# Tuning an antibody Fv against a bacterial UPF0033 protein

The target was a bacterial UPF0033 domain-containing protein, possibly a single domain of it. Its site combined a short loop with a hydrophobic helical surface edged by charged residues.

Target sequence: MMSHFDVELDTSGLNCPLPVLKARKALAEMTAGQRLHLIVTDAGANKDIPAFSKMTGNPLIETNEQDGKLHFILEKGAV

Starting Fv: VH: QVQLVQSGAEVKKPGASVKVSCKAFGYTNELYLIHWVRQAPGQGLEWVGWIIEDFGFTNYAQKFQGRVTMTRDTSISTAYMELSRLRSDDTAVYYCARFDVSKYSFDIWGQGTMVTVSS VL: DIQMTQSPSSVSASVGDRVTIACRASESTSKFLNWYQQRPGKAPQLLIYAGSKLASGVPSRFSGSGSGTDFTLTINSLQPEDFATYYCQQNYKNTWTFGGGTKLEIK

This is the structural model for those sequences.
């Protein structure tokens, strides 16, 4: 169903801005080209994660919503 | 112990801008999460926005989109809120507050900065 | 956006009284509902977080309860320092909304 990923981070039950904070921490430990699968239940992530991707240069590869959960695939950029 | 100290009161004319500072003292946490909240005289509390100081990521209440800018200078542990195109109903005390991740709440507040907008 | 309705808007009470303040959200906020106390001329201070947990240094005469859309703050045996304005606040769906406040006045 979803694209390949290297790291999974489930932030279910956490509200904004915590999913962004945790995603940033996870991406900081990844190497360029690796992909993070971020799972979020707070609908505010639909605004936050695309804005975070654009600001930090970590491309947003895929978005999906299934069973009340938001799924994002972010690729670690060259920073 | 962490303390937030804000810049002094400001008197502005309509159409001007104001920039309020919020300096953190005694802070040892790598992650700085600052919210801005205002309170018009005799009124309740109104959320303006937040900034993650670490990398400057911001989120503003819809009411303030296009008029507010939140920035920081991490070298002096200071967050800023700038509000442009001021009008009389922007008259308020502006607070900065630290977001406590473990309690998911605002645990430390600055003393407030009164901004008065009058013609 | 989630609307927070706080009642009553004001209440007069005496030292030693029991007071209950209600906060209703327009949709479920889960357990991310906070209460703040604001004394005249002062910044707000955190009183209760996660619906029911007391912040550090808050006396046990304060309690919070509720879930979903309906929350209450209860003050047992009011003390002179409790005369202040109280705000509920939620932080759900990247919405940071305060109730309208309840002013607690000495009778």
């Amino acid at each position: 169903m979803m694209s390949h990923f290297d790291v999974e981070l489930d932030t279910s039950g956490l509200n904004c801005p915590l999913p962004v904070l945790k995603a940033r921490k996870a991406l900081a430990e990844m190497t360029a080209g690796q992909r993070l699968h971020l799972i979020v239940t707070d609908a505010g992530a639909n605004k936050d994660i695309p804005a975070f991707s654009k600001m930090t240069g970590n491309p947003l590869i895929e978005t999906n919503e299934q069973d009340g959960k938001l799924h994002f695939i972010l690729e670690k950029g060259a920073v | 112990q962490v303390q937030l100290v804000q810049s002094g009161a400001e008197v502005k004319k309509p159409g001007a801008s104001v920039k309020v500072s919020c300096k953190a003292f005694g802070y040892t946490n790598e992650l700085y999460l600052i919210h801005w909240v205002r309170q018009a005289p005799g009124q309740g509390l109104e959320w303006v926005g937040w900034i993650i100081e670490d990398f400057g990521f911001t989120n503003y209440a819809q009411k303030f989109q296009g008029r507010v800018t939140m920035t920081r200078d991490t070298s002096i542990s200071t967050a800023y809120m700038e509000l442009s195109r001021l009008r009389s109903d922007d008259t308020a005390v502006y607070y900065c507050a630290r977001f406590d991740v473990s309690k998911y709440s605002f645990d430390i507040w600055g003393q407030g900065t009164m901004v008065t907008v009058s013609s | 956006d989630i609307q927070m309705t706080q009642s009553p808007s004001s209440v007069s009470a005496s030292v030693g009284d029991r007071v209950t303040i209600a906060c209703r959200a327009s949709e479920s906020t889960s357990k991310f509902l906070n209460w703040y106390q604001q004394r005249p001329g002062k910044a707000p201070q955190l009183l209760i977080y996660a619906g029911s947990k007391l912040a550090s240094g808050v006396p046990s005469r304060f309690s919070g309860s509720g879930s979903g859309t309906d929350f209450t703050l209860t003050i047992n045996s009011l003390q002179p320092e409790d005369f202040a304005t109280y705000y509920c606040q939620q932080n759900y769906k990247n919405t940071w909304t305060f109730g309208g406040g309840t002013k607690l006045e000495i009778k």

Every structure and outcome here was computed, and none was measured. Binder residues carry VH or VL and are numbered sequentially along each chain; unprefixed residues belong to the target.

## 1. VH Y104L + VL F32I

VH Tyr104 lay against Asn15 and Leu18 and hydrogen-bonded to the Cys16 backbone, while VL Phe32 grazed Asn15. The predicted effect was negative, so the start remained the working design. The pose shifted, with VH Leu104 meeting Leu14. Losing the tyrosine's ring and hydrogen bond probably contributed.

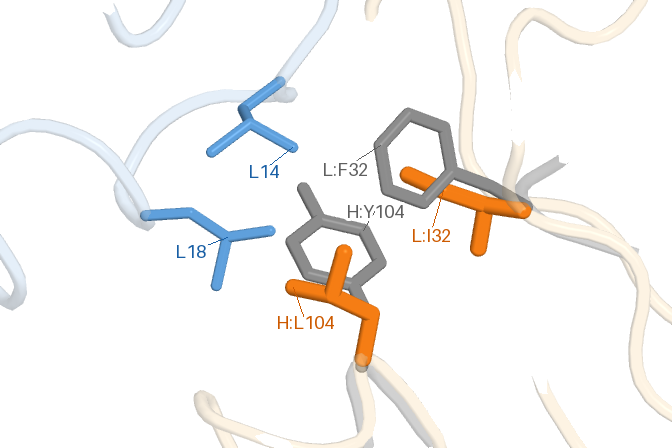
VH Y104L + VL F32I near Leu14 and Leu18, old binder overlaid on the new pose, with old side chains gray, new orange and target residues blue. The close-ups each come from a single predicted structure, whose polar contacts are dashed; the text follows the consensus of the predictions, so the two can differ.

## 2. VH D54E + VL Y92K

VH Asp54 formed a salt bridge with Arg24, and VL Tyr92 brushed Asp42. The pair was predicted to boost binding and was kept. VH Glu54 retained the bridge, and VL Lys92 brushed Asn15. Glutamate's reach may have helped, but the contacts offered no clear explanation.

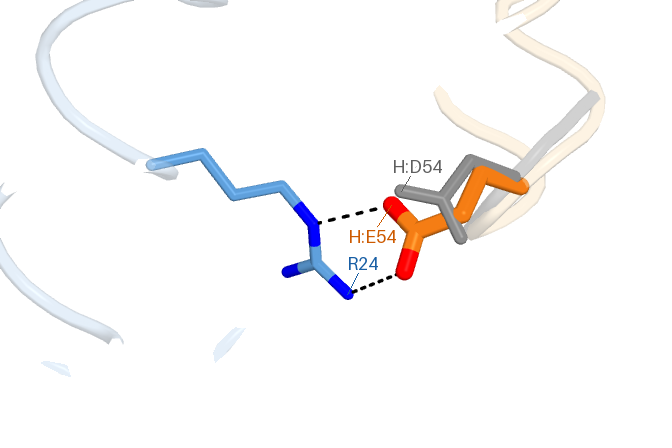
VH D54E beside Arg24.

## 3. VH V101I + VL N94S

VH Val101 rested on Leu18, and VL Asn94 hydrogen-bonded to Asp48. By the model, this variant was less likely to bind, and it was set aside. Both contacts survived and VL Ser94 added Cys16, leaving the decline unexplained.

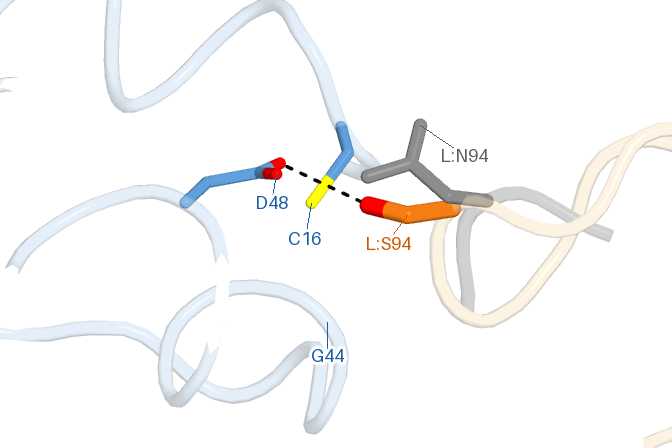
VL N94S with Cys16, Gly44 and Asp48.

## 4. VH F57W + VH V101I + VL N94S

The previous pair returned with an edit to VH Phe57, which covered Val20, Asp48, Ala51, Phe52 and Met55. The predicted effect was positive, and all three entered the working design.

In a shifted pose, VH Trp57 kept those partners except Asp48. VH Ile101 moved onto Leu21 and Lys22, its backbone hydrogen-bonding to the lysine, and VL Ser94 bonded to the Cys16 backbone. Only tryptophan distinguished this from step 3, so its larger ring plausibly reseated the interface.

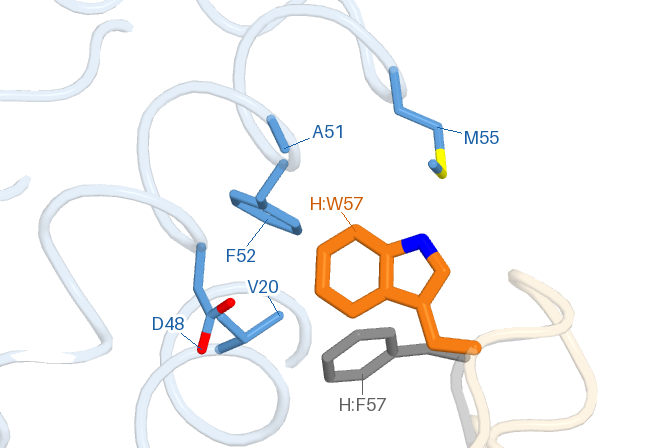
VH F57W near Val20, Phe52 and Met55, old binder overlaid on the new pose.

## 5. VH F55L + VH Y104S

VH Phe55 sat against Phe52, Met55 and Thr56. VH Tyr104 now spanned Leu14, Leu18 and Lys22, hydrogen-bonding to the last. These edits were predicted to diminish binding and were dropped. VH Leu55 held only Met55 and VH Ser104 scarcely reached Lys22, suggesting that the smaller side chains covered too little surface.

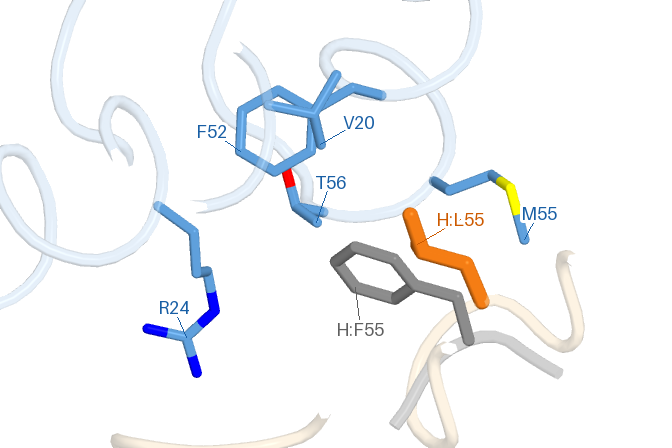
VH F55L facing Phe52, Met55 and Thr56.

## 6. VH L31E + VH I101V

VH Leu31 touched Leu21 and Arg24, while VH Ile101 engaged Leu21 and Lys22. The model made binding less likely, so neither edit stayed. VH Glu31 found no stable partner and VH Val101 kept only Leu21. Either loss could have been responsible.

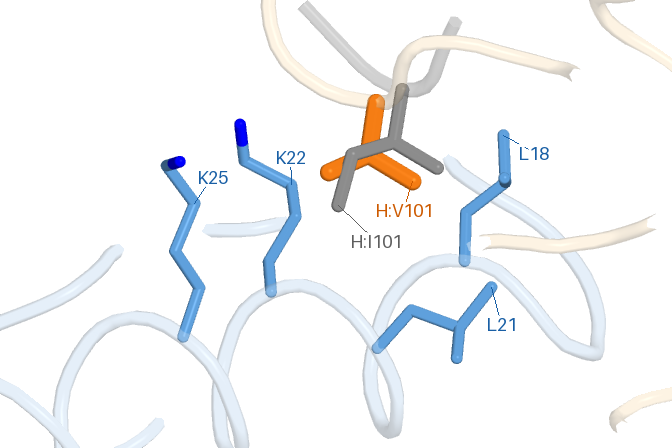
VH I101V near Leu21 and Lys22.

## 7. VH E54A + VH Y104K

VH Glu54 paired with Arg24, and VH Tyr104 covered Leu14, Leu18 and Lys22. The predicted effect was strongly negative. VH Ala54 merely grazed Arg24, as VH Lys104 did Leu14. Removing a salt bridge and a ring while adding positive charge near Lys22 probably suited this basic edge poorly.

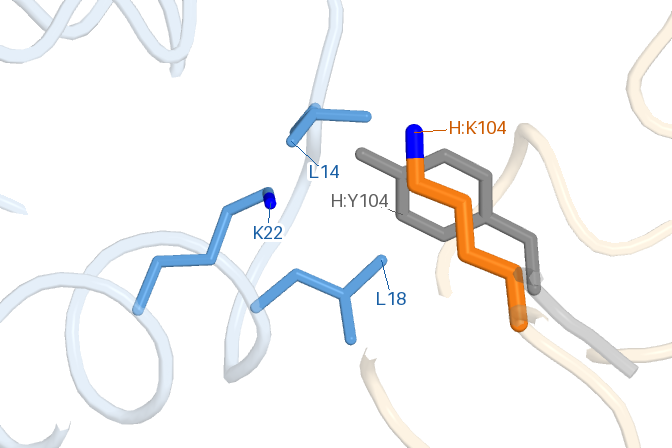
VH Y104K with Leu14, Leu18 and Lys22.

## 8. VH L33E + VH I101R + VL F32L

VH Leu33 contacted Pro17 and Leu21, VH Ile101 met Leu21 and Lys22, and VL Phe32 leaned on Leu14. This variant was far less likely to bind, by the model. It could not be placed reliably, so any cost of putting charges against Leu21 remained an inference.

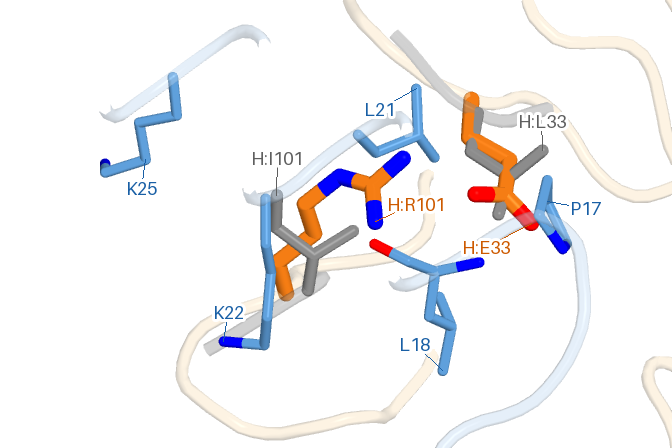
VH L33E + VH I101R near Pro17, Leu21 and Lys22, overlaid on the earlier design's pose.

## 9. VH W57F + VH Y104I

VH Trp57 lay across Val20, Ala51, Phe52 and Met55, and VH Tyr104 across Leu14, Leu18 and Lys22. Together the edits were predicted to diminish binding sharply. VH Phe57 retained just Ala51, and VH Ile104 just Leu18. Thinner packing on both patches was the likely cause.

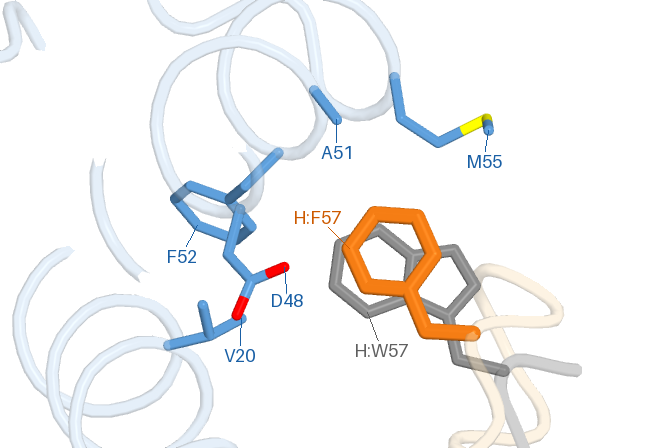
VH W57F beside Val20, Ala51, Phe52 and Met55.

## 10. VH F55M + VL K93T

VH Phe55 nestled against Phe52, Met55 and Thr56, whereas VL Lys93 only skimmed Asn15. A large negative effect was predicted. VH Met55 traded Thr56 for Val20, VL Thr93 still skimmed Asn15, and the hydrogen bonds from VH Ile101 and VL Ser94 vanished. A flexible chain may have braced the interface less well than a ring.

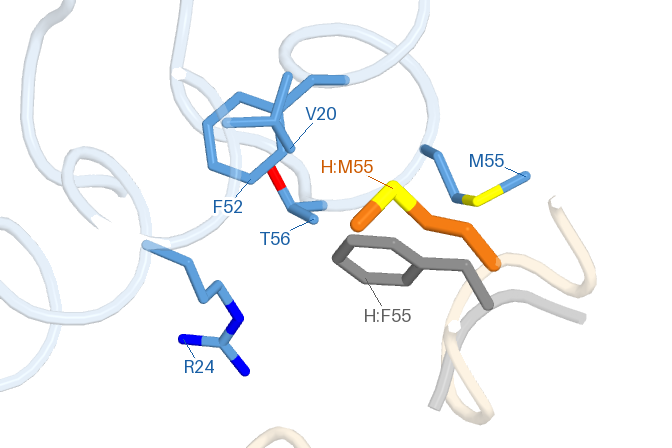
VH F55M with target Val20, Phe52, Met55 and Thr56.

## 11. VH F55H + VL K93H

The same two residues changed again: VH Phe55 on the Phe52 patch and VL Lys93 near Asn15. Binding became much less likely in the model, which found no dependable pose. Histidine was perhaps too polar for that patch, though neither edit was tested alone. The working design was still that of step 4.

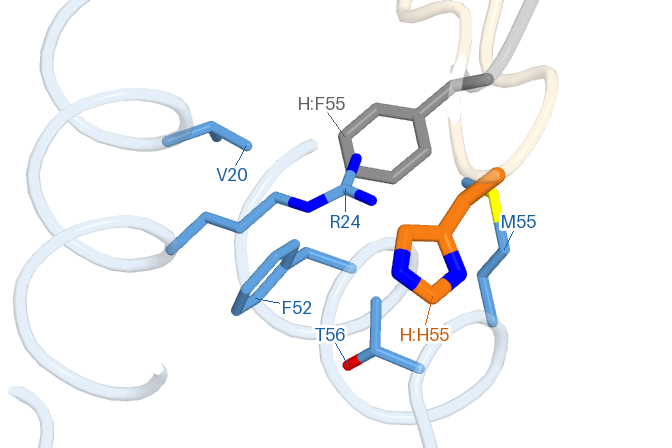
VH F55H near Phe52, Met55 and Thr56.

## 12. VH I52V + VH S102D

VH Ile52 touched Pro17 and Leu21, and VH Ser102 had no consistent partner. The predicted effect was positive, and both edits were carried forward. VH Val52 preserved its contacts, while VH Asp102 formed salt bridges with Lys22 and Lys25. That pairing probably outweighed VH Trp57 losing Ala51 and Phe52, although the valine may also have contributed.

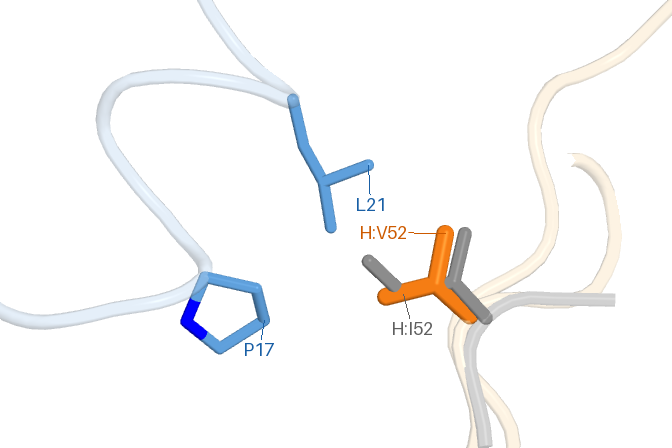
VH I52V beside Pro17 and Leu21.

## 13. VH L33A + VL K92G

VH Leu33 pressed against Pro17 and Leu21, and the VL Lys92 backbone hydrogen-bonded to Asn15. Predicted to diminish binding, the pair was discarded. VL Gly92 kept the backbone bond, but VH Ala33 hardly reached its partners, and VH Asp102 lost its Lys22 bridge. Alanine likely left a gap.

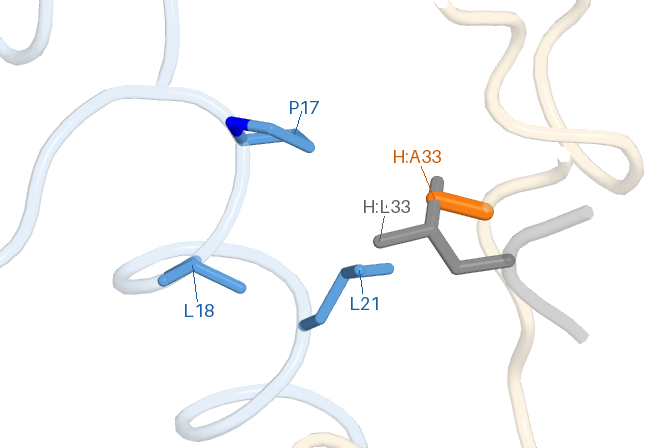
VH L33A with Pro17, Leu18 and Leu21.

## 14. VH W50L + VH I101Q + VL K92T

VH Trp50 covered Cys16 and Pro17, VH Ile101 lay along Leu21, Lys22 and Lys25, and VL Lys92 bonded to Asn15. The model judged this variant far less likely to bind. No trustworthy pose emerged, possibly because one hydrophobic contact shrank as another turned polar.

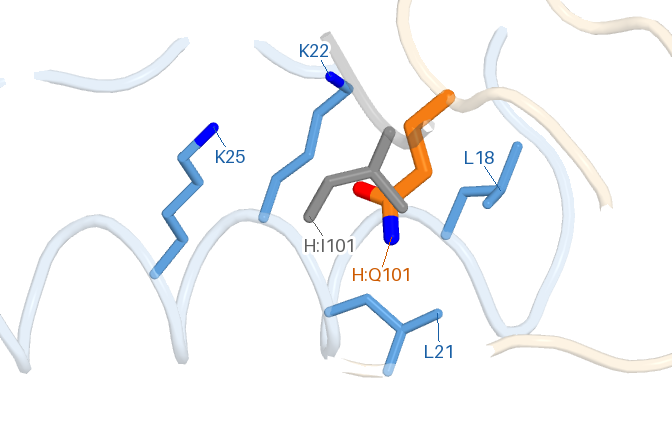
VH I101Q near Leu21, Lys22 and Lys25.

## 15. VH F99L + VH I101T

VH Phe99 rested on Leu18, and VH Ile101 on Leu21, Lys22 and Lys25. The predicted effect was heavily negative. Both replacements made only glancing contacts, and the bridge from VH Asp102 to Lys22 disappeared. Hydrophobic bulk here may have supported the neighboring charge pair.

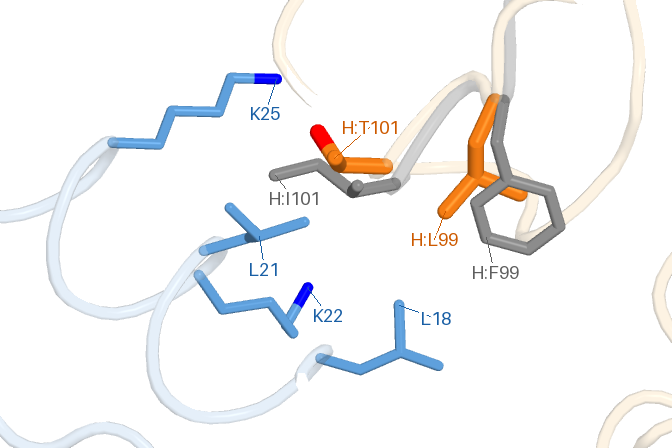
VH F99L + VH I101T facing Leu18, Leu21, Lys22 and Lys25.

## 16. VH I101T + VH D102R + VL S94D

VH Ile101 and VH Asp102 both engaged Lys22 and Lys25, while VL Ser94 brushed Asn15 and Cys16. The trio was predicted to diminish binding greatly. VH Thr101 held only Leu21, VH Arg102 had no lasting contact, and VL Asp94 stayed peripheral. The lysines probably repelled the arginine.

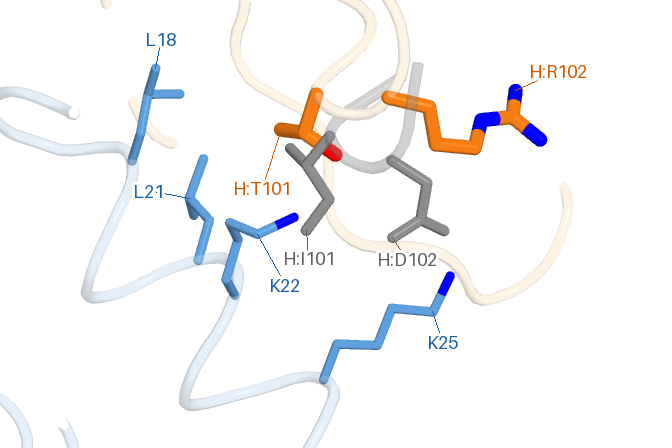
VH I101T + VH D102R near Leu21, Lys22 and Lys25.

## 17. VH E54Y + VH D102Y

VH Glu54 bridged to Arg24, and VH Asp102 to Lys22 and Lys25. By the model, binding was much less likely. VH Tyr54 grazed Arg24 and VH Tyr102 lay against Lys25, but the salt bridges were gone. Bulk apparently could not replace negative charge.

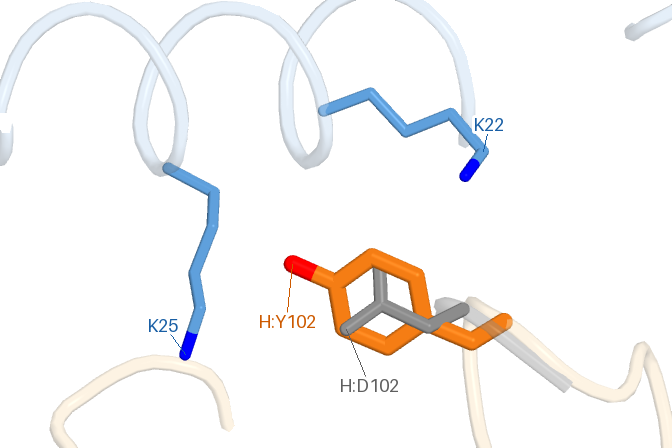
VH D102Y beside Lys22 and Lys25.

## 18. VH L31D + VH W57Y + VL F32P

VH Leu31 by now lacked a stable contact, VH Trp57 touched Val20, Asp48 and Met55, and VL Phe32 met Leu14. The predicted effect was strongly negative.

The pose moved, with VH Asp31 bridging to Arg24 and Lys25 and VH Tyr57 hydrogen-bonding to Asp48. However, VL Pro32 left Leu14, and packing on Cys16, Pro17 and Leu21 thinned. The new polar contacts seemingly could not repay those losses.

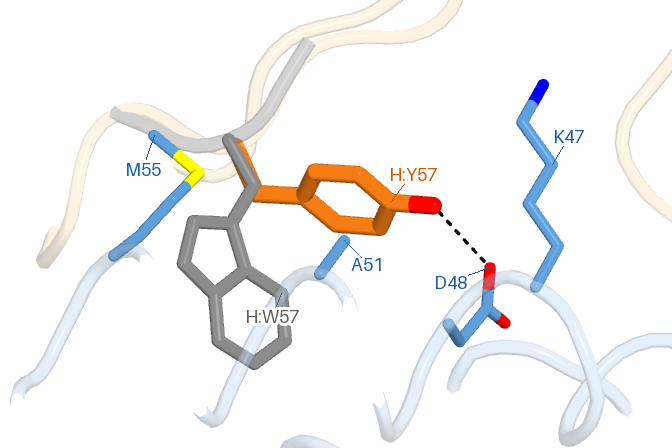
VH W57Y near Asp48, Ala51 and Met55, old binder overlaid on the new pose.

## What this target wants from a binder

The best design came from step 12 and was predicted to be far more likely to bind than the start. It carried VH I52V + D54E + F57W + V101I + S102D and VL Y92K + N94S.

Final Fv: VH: QVQLVQSGAEVKKPGASVKVSCKAFGYTNELYLIHWVRQAPGQGLEWVGWIVEEFGWTNYAQKFQGRVTMTRDTSISTAYMELSRLRSDDTAVYYCARFDIDKYSFDIWGQGTMVTVSS VL: DIQMTQSPSSVSASVGDRVTIACRASESTSKFLNWYQQRPGKAPQLLIYAGSKLASGVPSRFSGSGSGTDFTLTINSLQPEDFATYYCQQNKKSTWTFGGGTKLEIK

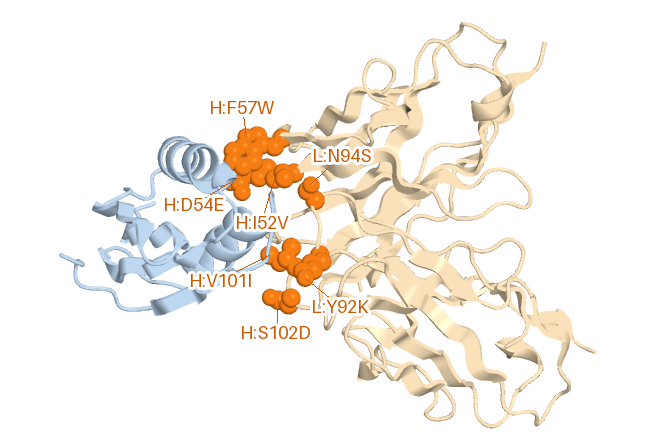
The final complex, target pale blue and binder pale orange, with side chains that differ from the start as orange spheres.

The predictions favored a hydrophobic center built mostly from VH. VH Leu33, VH Trp50 and VH Val52 surrounded Pro17, VH Phe99 covered Leu18, and VH Ile101 reached Leu21 and Lys22 once VH Trp57 was present. Large aromatics suited the flanks: VH Phe55 and VH Trp57 around Met55, and VH Tyr104 and VL Phe32 at Leu14. Acids at VH 54 and VH 102 matched the basic edge of Arg24, Lys22 and Lys25.

The predictions disfavored shrinking those aromatics, making the center polar, replacing the acids, or gaining salt bridges at the expense of central packing. Because edits came in groups, most single-position preferences remained inferences.